Side-chain choices for a minibinder against a Pseudomonas Rap1a domain protein

The target is a Rap1a immunity protein domain-containing protein from Pseudomonas, possibly just one domain of it: MKEWIGAVALVGMLVSGNAMAVDGNDLLGWCKSALRTTDGTDRGNPTFGTGYCIATVTSVMDIVYGLGDELPLKYRASPPSGGIPYGQGMRIVVKYLEDNPKNLNHEGTVLTMAALRAAYPCTK

The starting design is a 93-residue minibinder: GEEELLEIGEEYLEAIKEGKVSPVQQVYFLQKTYLTFSAVIAEYGDEEGIRKAEELKERMKKKESLNTEEVIAFSEELIEIYKEFIERQKAKQ

Predicted structure:
Amino acid sequence: MKEWIGAVALVGMLVSGNAMAVDGNDLLGWCKSALRTTDGTDRGNPTFGTGYCIATVTSVMDIVYGLGDELPLKYRASPPSGGIPYGQGMRIVVKYLEDNPKNLNHEGTVLTMAALRAAYPCTK
Amino acid sequence: GEEELLEIGEEYLEAIKEGKVSPVQQVYFLQKTYLTFSAVIAEYGDEEGIRKAEELKERMKKKESLNTEEVIAFSEELIEIYKEFIERQKAKQ
């Protein structure tokens, strides 16, 4: 198995929040910067935040797609079955964070999951 | 398990050293490895690993931008932190 999903460890990150993770304030700024870099607007060496945003989005997506129904119900999302580009995931996160400023003090990985669940809610 | 994650992190670092990945992918590989390793360390409650990972994160944040040499250096530190974590877990068994 070459994927990053260590199912137990990454699910634990979502359930308890990663104490080493950033909050939504940092994540919002970094994901907006990441989009400028990946869109080609910003040139030069990429930033810590660019890498962090892409990694956070792809890690949460890996969990959602890889574990599916094995996730606790409150951490499930139903994105398109073929996947989404990580740039689309980053745009989903930015919109969620901008629409929900009262939540910005929460942990970034939790907020990323919340953003995906808001964009792709599961039917019960 | 945990040792398979170490191998993946080492593969990412090797790809960076070989010049096979774009600057954006370099920072992505670094941070993907960081999030994965730190999540495992935190799940095990390994306080020394948590402390080292947090210190490394704060140093990475201060760099504002990262060239390849800096990505390699941080990646090597991160891999060492995880190897030490693995060794501490083995010593508990």

The site combines helices and loops. At the start, the binder's second helix lies against the target helix carrying Gly51, Tyr52 and Ala55. Its third helix and the following loop meet target Met20, Pro46 and Phe48, while its first helix reaches target Lys2 and Trp4. Every structure and binding outcome here is a prediction, with no experimental measurement behind it.

The first candidate, G1S, is predicted to impair binding severely. Neither glycine nor serine at the binder's N-terminus keeps any contact with the target, so the contacts do not explain the result. The starting design stays.

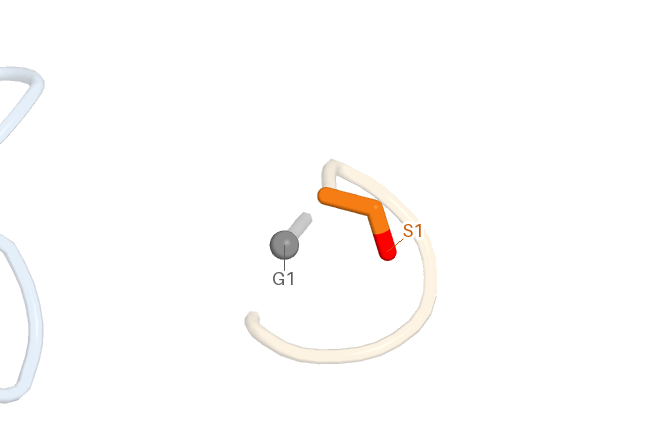
G1S in close-up, with the old side chain gray and the new one orange; target residues are blue in these views, but none is near enough to appear here. Dashes in these pictures mark polar contacts in a single prediction; the description keeps to bonds found in a majority of the models.

K32A makes the design much less likely to bind, by the model. Binder Lys32, on the second helix, rests against target Trp4 and Ala55, hydrogen bonds to Thr58 and forms a salt bridge with Asp62. With alanine, the binder cannot be placed reliably. Lysine offers both a long hydrocarbon stem and a charged tip, and a methyl group is probably too short to replace either.

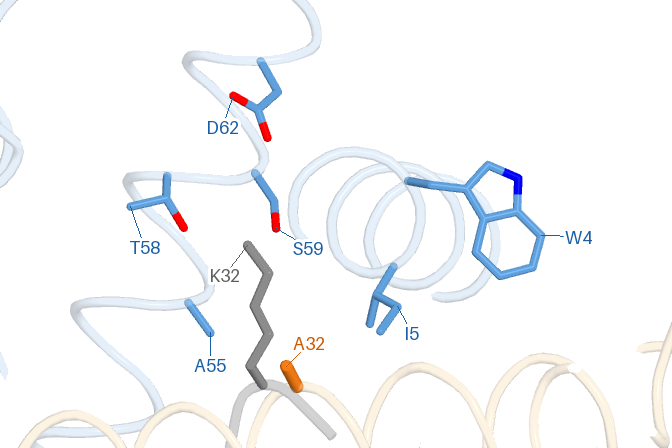
K32A with target Trp4, Ile5, Ala55, Thr58, Ser59 and Asp62.

F37W + E64P + N67M is expected to hurt badly. The original residues are peripheral: binder Phe37 on the second helix grazes target Trp4, while binder loop residues Glu64 and Asn67 brush target Thr47 and Asn45, respectively. The candidate gives no dependable complex. Proline could restrict the loop, or tryptophan could crowd its neighbors, but the effects cannot be separated.

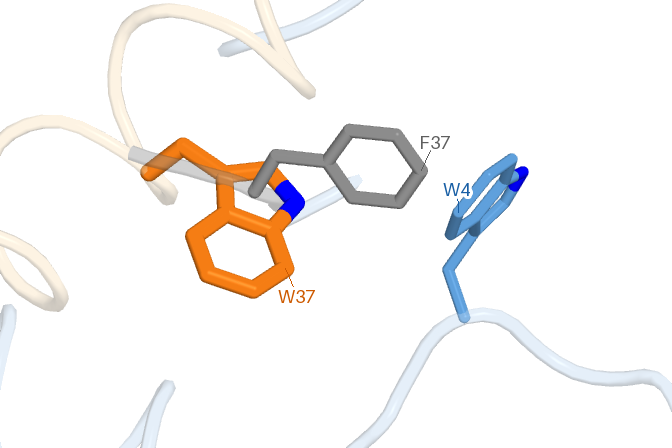
F37W near target Trp4, with the candidate laid onto the earlier design's pose.

E11K + P23N + V24I is predicted to impair binding. Reversing the charge of binder Glu11, on the first helix, removes its salt bridge with target Lys2. On the second helix, Asn23 keeps proline's contact with target Pro46, and the larger Ile24 settles against target Thr37, which valine only skims. Binder Leu5, Ile8 and Lys32 also come away from target Trp4. The lost charge pair may contribute, though it is not tested alone.

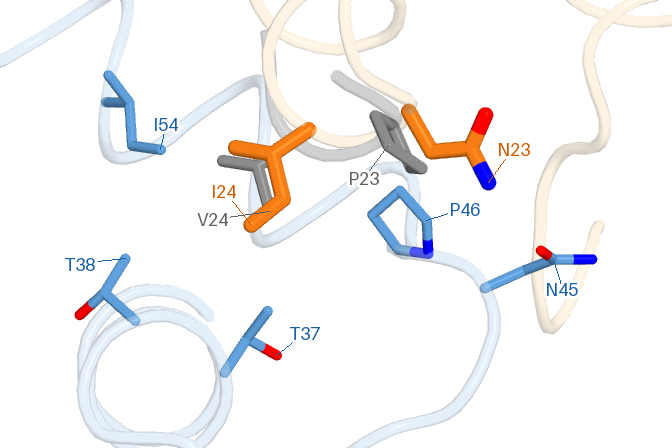
V24I and P23N with target Thr37, Thr38, Asn45, Pro46 and Ile54.

With K57E, the model finds binding far less likely. Binder Lys57, on the third helix, lies against target Met20 and Phe48 and hydrogen bonds to the Met20 backbone. Glutamate cannot donate that bond and keeps only the Phe48 contact. Elsewhere, binder Gln31 gains a hydrogen bond to the target Phe48 backbone, but binder Tyr28 and Leu35 lose target Thr58 and Thr56, respectively. A shorter, negatively charged side chain seems poorly suited to this largely nonpolar spot.

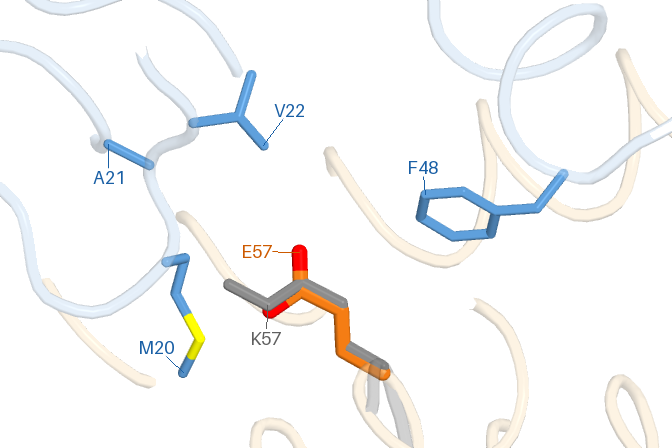
K57E with target Met20, Ala21, Val22 and Phe48.

E11R + Y28L + N67A is expected to hurt. Arginine at binder position 11 gives up the salt bridge with target Lys2. On the second helix, Leu28 retains tyrosine's packing against target Ile54 and Ala55 but falls short of Thr58, while binder Ala67 stays at the fringe of target Asn45. Binder Gln31 again gains its backbone bond to target Phe48, and binder Leu5 and Ile8 leave target Trp4. Both candidates with a positive charge at position 11 fare worse, which is suggestive, but both carry other substitutions.

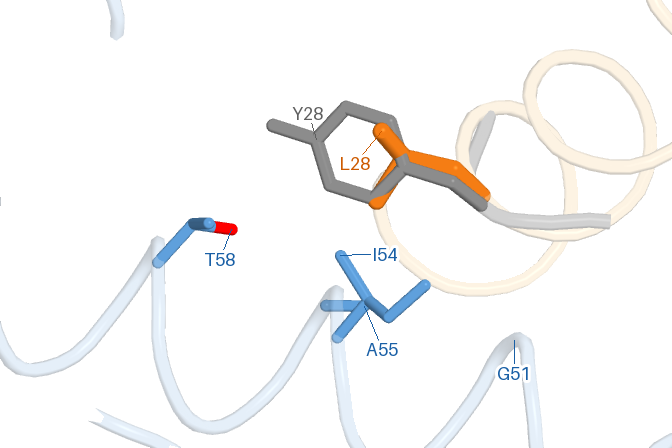
Y28L with target Gly51, Ile54, Ala55 and Thr58.

For M60L, the prediction is a large loss of binding. Binder Met60, on the third helix, sits against target Phe48, whereas the leucine version has no trustworthy placement. Both residues are hydrophobic, so shape may be the issue: branched leucine could fit beside the ring less easily than flexible methionine. The starting sequence is still the best design so far.

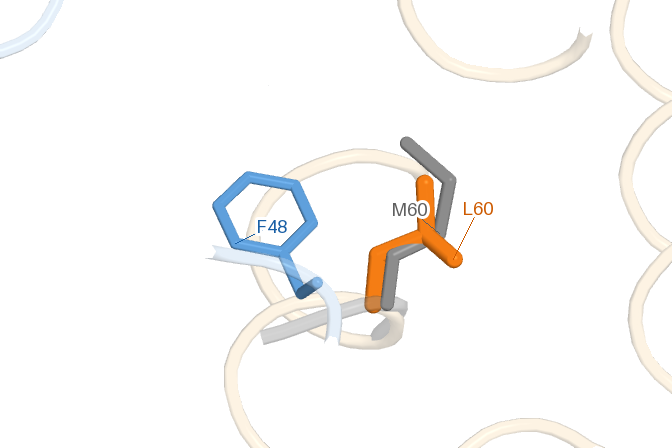
M60L beside target Phe48.

M60E is predicted to improve binding. Binder Glu60 still lies against target Phe48, plausibly through its methylene groups. Around it, binder Gln31 gains a hydrogen bond to the Phe48 backbone and binder Phe74 comes into contact with the same residue, while binder Leu5, Lys32 and Thr36 release target Trp4. Closer engagement of Phe48 may therefore matter more than holding Trp4. This becomes the best design so far, and M60E is carried forward.

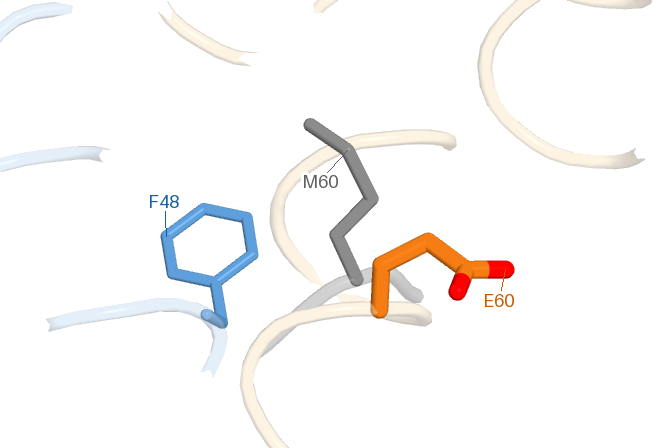
M60E beside target Phe48.

On that background, E4L + E60Y + L66V is much less likely to bind, by the model. Beforehand, binder Glu4 on the first helix touches target Lys2, and binder Glu60 and loop residue Leu66 both meet target Phe48. Leu66 also forms a backbone-to-backbone hydrogen bond with target Pro46. Afterward, no reliable arrangement emerges. A bulky tyrosine and a shorter valine could disturb the fit around Phe48, although E4L may share the blame.

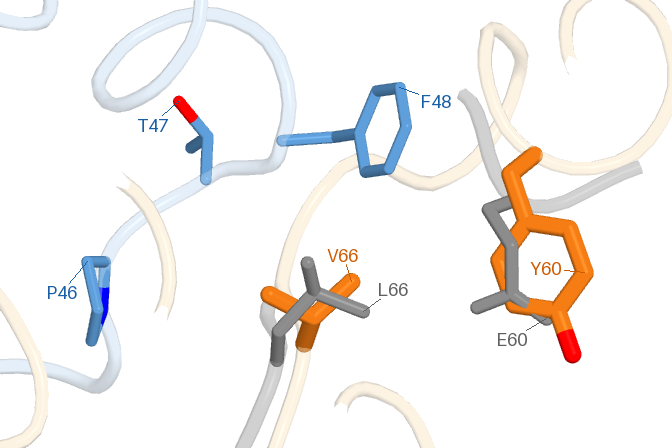
L66V and E60Y with target Pro46, Thr47 and Phe48.

S65G leaves predicted binding about the same. Binder Ser65, in the loop, rests on target Asn45, while glycine only skirts Asn45, Pro46 and Thr47. Binder Leu5 picks up target Ile5. The serine side chain appears dispensable, but removing it brings no clear benefit, so Ser65 stays.

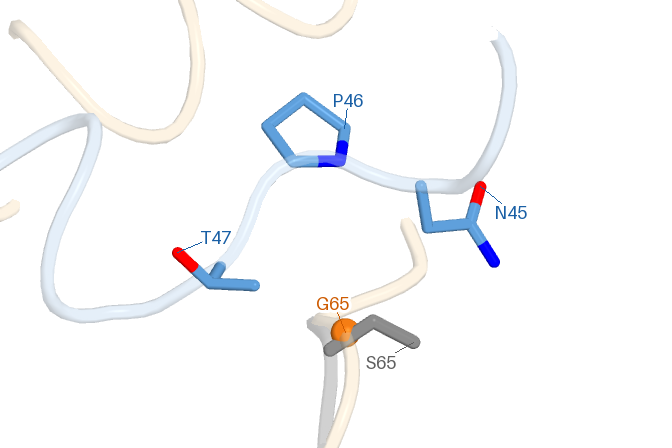
S65G with target Asn45, Pro46 and Thr47.

E54R is expected to hurt considerably. On the third helix, binder Glu54 lies against target Met20, and arginine trades that contact for a hydrogen bond to the target Ala19 backbone. Binder Leu5 and Ile8 gain contacts with target Ile5 and Lys2, but the Gln31 hydrogen bond and Phe74 packing at target Phe48 both disappear. The longer, oppositely charged side chain may shift the binder in a way that its new bond cannot repay.

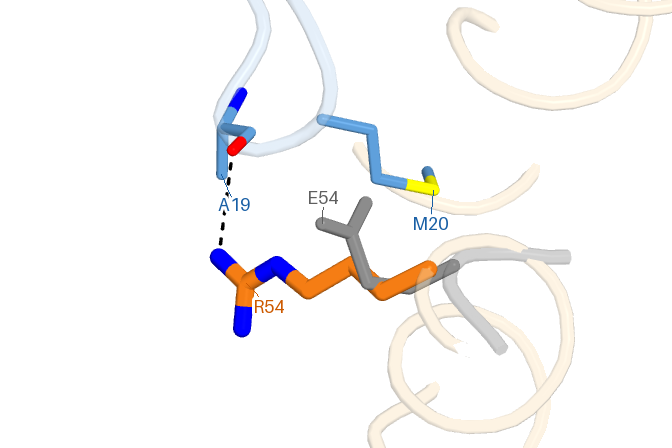
E54R with target Ala19 and Met20.

L5Q + Y28F + Q31R is predicted to impair binding sharply. Binder Leu5 only grazes target Ile5 and Gly6, but the other sites are central: binder Tyr28 covers target Ile54, Ala55 and Thr58, and binder Gln31, on the second helix, fits against target Phe48, Gly51 and Tyr52. The candidate cannot be positioned with confidence. Forcing a long, charged arginine into that close approach is a plausible cause, but the lost tyrosine hydroxyl and L5Q cannot be excluded.

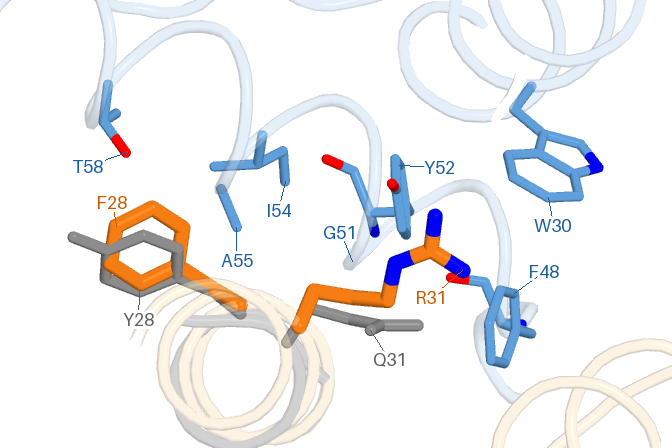
Q31R and Y28F, laid onto the earlier design's pose, with target Trp30, Phe48, Gly51, Tyr52, Ile54, Ala55 and Thr58.

F29A lowers the modelled likelihood of binding. Neither residue at this second-helix position has a lasting target contact, and binder Glu4 and Leu5 actually gain contact with target Ile5, so the interface offers no clear explanation. The aromatic ring may support the binder's own fold.

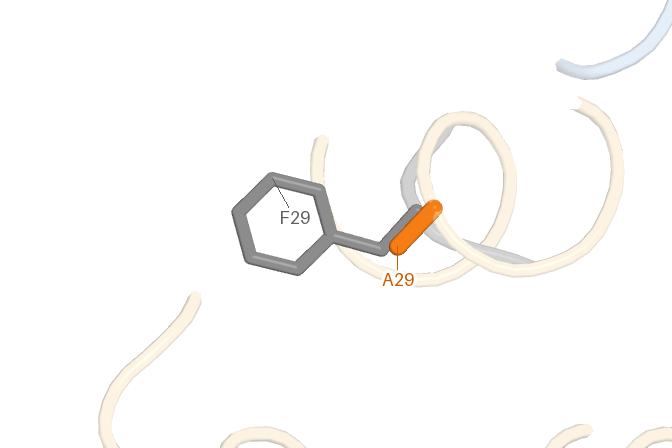
F29A, with no target residue near enough to be drawn.

K57F + S65Q + N67Q is expected to make little difference. Binder Phe57 gives up lysine's hydrogen bond to target Met20 but nestles against target Val22, Phe48 and Tyr52, a natural setting for an aromatic ring. Binder Gln65 keeps contact with target Asn45 and adds a hydrogen bond to its backbone, while Gln67 remains marginal. The loop's backbone bond between binder Leu66 and target Pro46 gives way to one between binder Glu64 and target Phe48. Gains and losses may roughly cancel, and the M60E design remains the best so far.

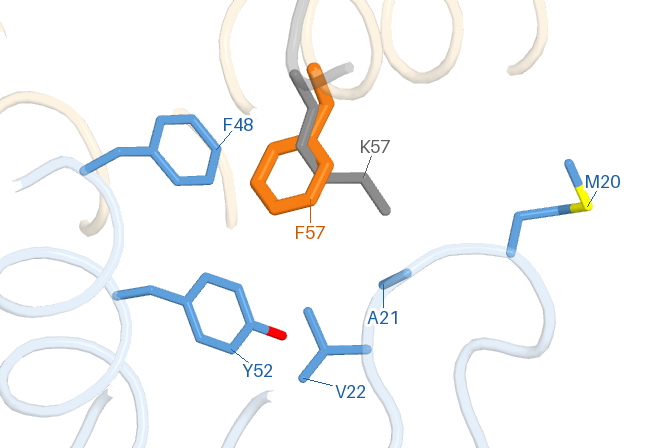
K57F with target Met20, Ala21, Val22, Phe48 and Tyr52.

Q31G + E43Q + E60M is more likely to bind, by the model. Binder Gly31 loses glutamine's hydrogen bond and only lightly meets target Phe48, Gly51, Tyr52 and Ala55, but its neighbors Leu30 and Tyr34 now press against Phe48. Removing the side chain may let the second helix settle closer. Position 43 on that helix swaps a faint contact with target Gly12 for one with Ala9, and the restored Met60 keeps touching target Phe48. Binder Lys57 and Lys61 leave Phe48, and binder Lys32 loses its salt bridge with target Asp62. No substitution can be credited alone, and all three go into the new best design so far.

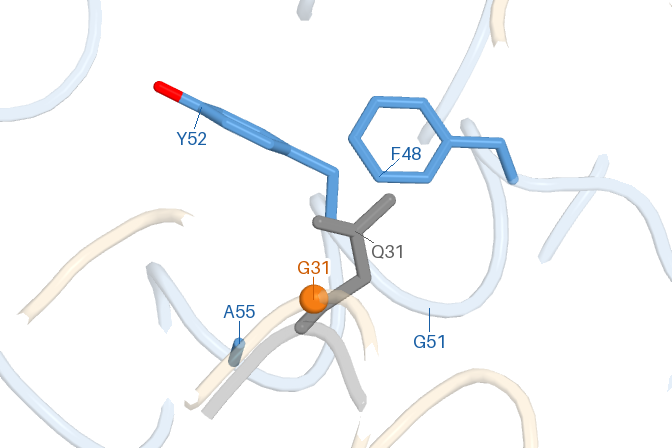
Q31G with target Phe48, Gly51, Tyr52 and Ala55.

L5W + L35W + M60W is predicted to impair binding greatly. Binder Trp5 extends leucine's contact with target Ile5 to Trp4 and Gly6, and binder Trp60 stays on target Phe48. On the second helix, Trp35 keeps target Leu10, Met13 and Tyr52 but exchanges Ala55 and Thr56 for Ser59 and Thr109, hydrogen bonding to the latter. Binder Lys32 regains target Trp4, yet binder Tyr34, Ala39 and Ile41 lose target Phe48, Ala9 and Met20, respectively. Together, the large rings may prop the surfaces apart, and the candidate is dropped.

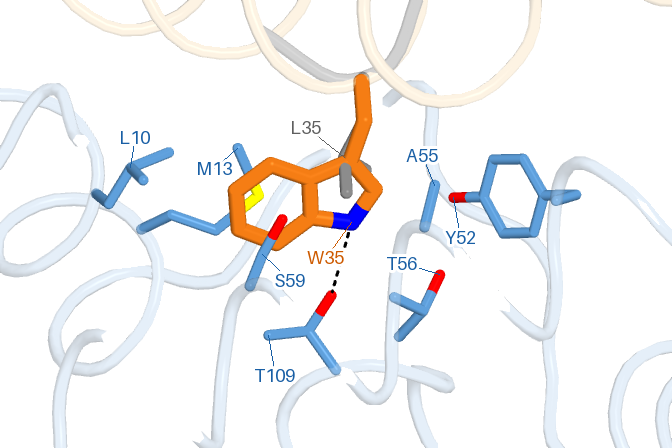
L35W with target Leu10, Met13, Tyr52, Ala55, Thr56, Ser59 and Thr109.

The best design overall differs from the start by Q31G + E43Q, since position 60 has returned to methionine. It is predicted to be far more likely to bind than the starting design, and its interface is modelled with confidence.

The final sequence is: GEEELLEIGEEYLEAIKEGKVSPVQQVYFLGKTYLTFSAVIAQYGDEEGIRKAEELKERMKKKESLNTEEVIAFSEELIEIYKEFIERQKAKQ

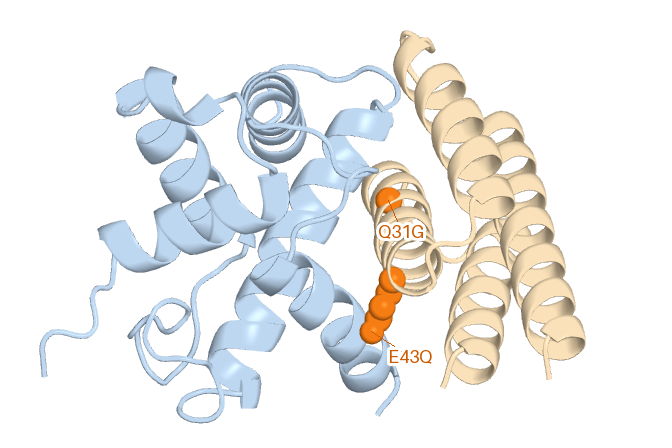
The whole final complex, with the target pale blue, the binder pale orange and the substitutions Q31G and E43Q as orange spheres.

The predictions favor a binder that surrounds target Phe48 with hydrophobic side chains, here Leu30, Tyr34, Met60 and Leu66. Along the binder's second helix, Val27, Tyr28, Leu35 and Ala39 provide further close packing, with Leu35 spanning target Leu10, Met13, Tyr52, Ala55 and Thr56. Binder Ser38, Ile41, Ile50 and Glu54 enclose target Met20. Polar contacts complete the interface: binder Lys32 bonds to target Ser59, binder Lys57 to the Met20 backbone and the binder Leu66 backbone to target Pro46, while binder Lys61 pairs with target Asp26.

On the binder, the model prefers a long side chain such as lysine at 32, glutamate at 54, and glycine at 31 in combination with glutamine at 43. Position 60 takes methionine or glutamate, and position 57 takes lysine or, alongside loop changes, phenylalanine. The predictions argue against alanine at 32, arginine at 54, glutamate at 57 and leucine at 60, and also against G1S and F29A away from the interface. With less certainty, because they appear only in combinations, they disfavor positive charge at 11 or 31 and bulky aromatics at 35 or 60.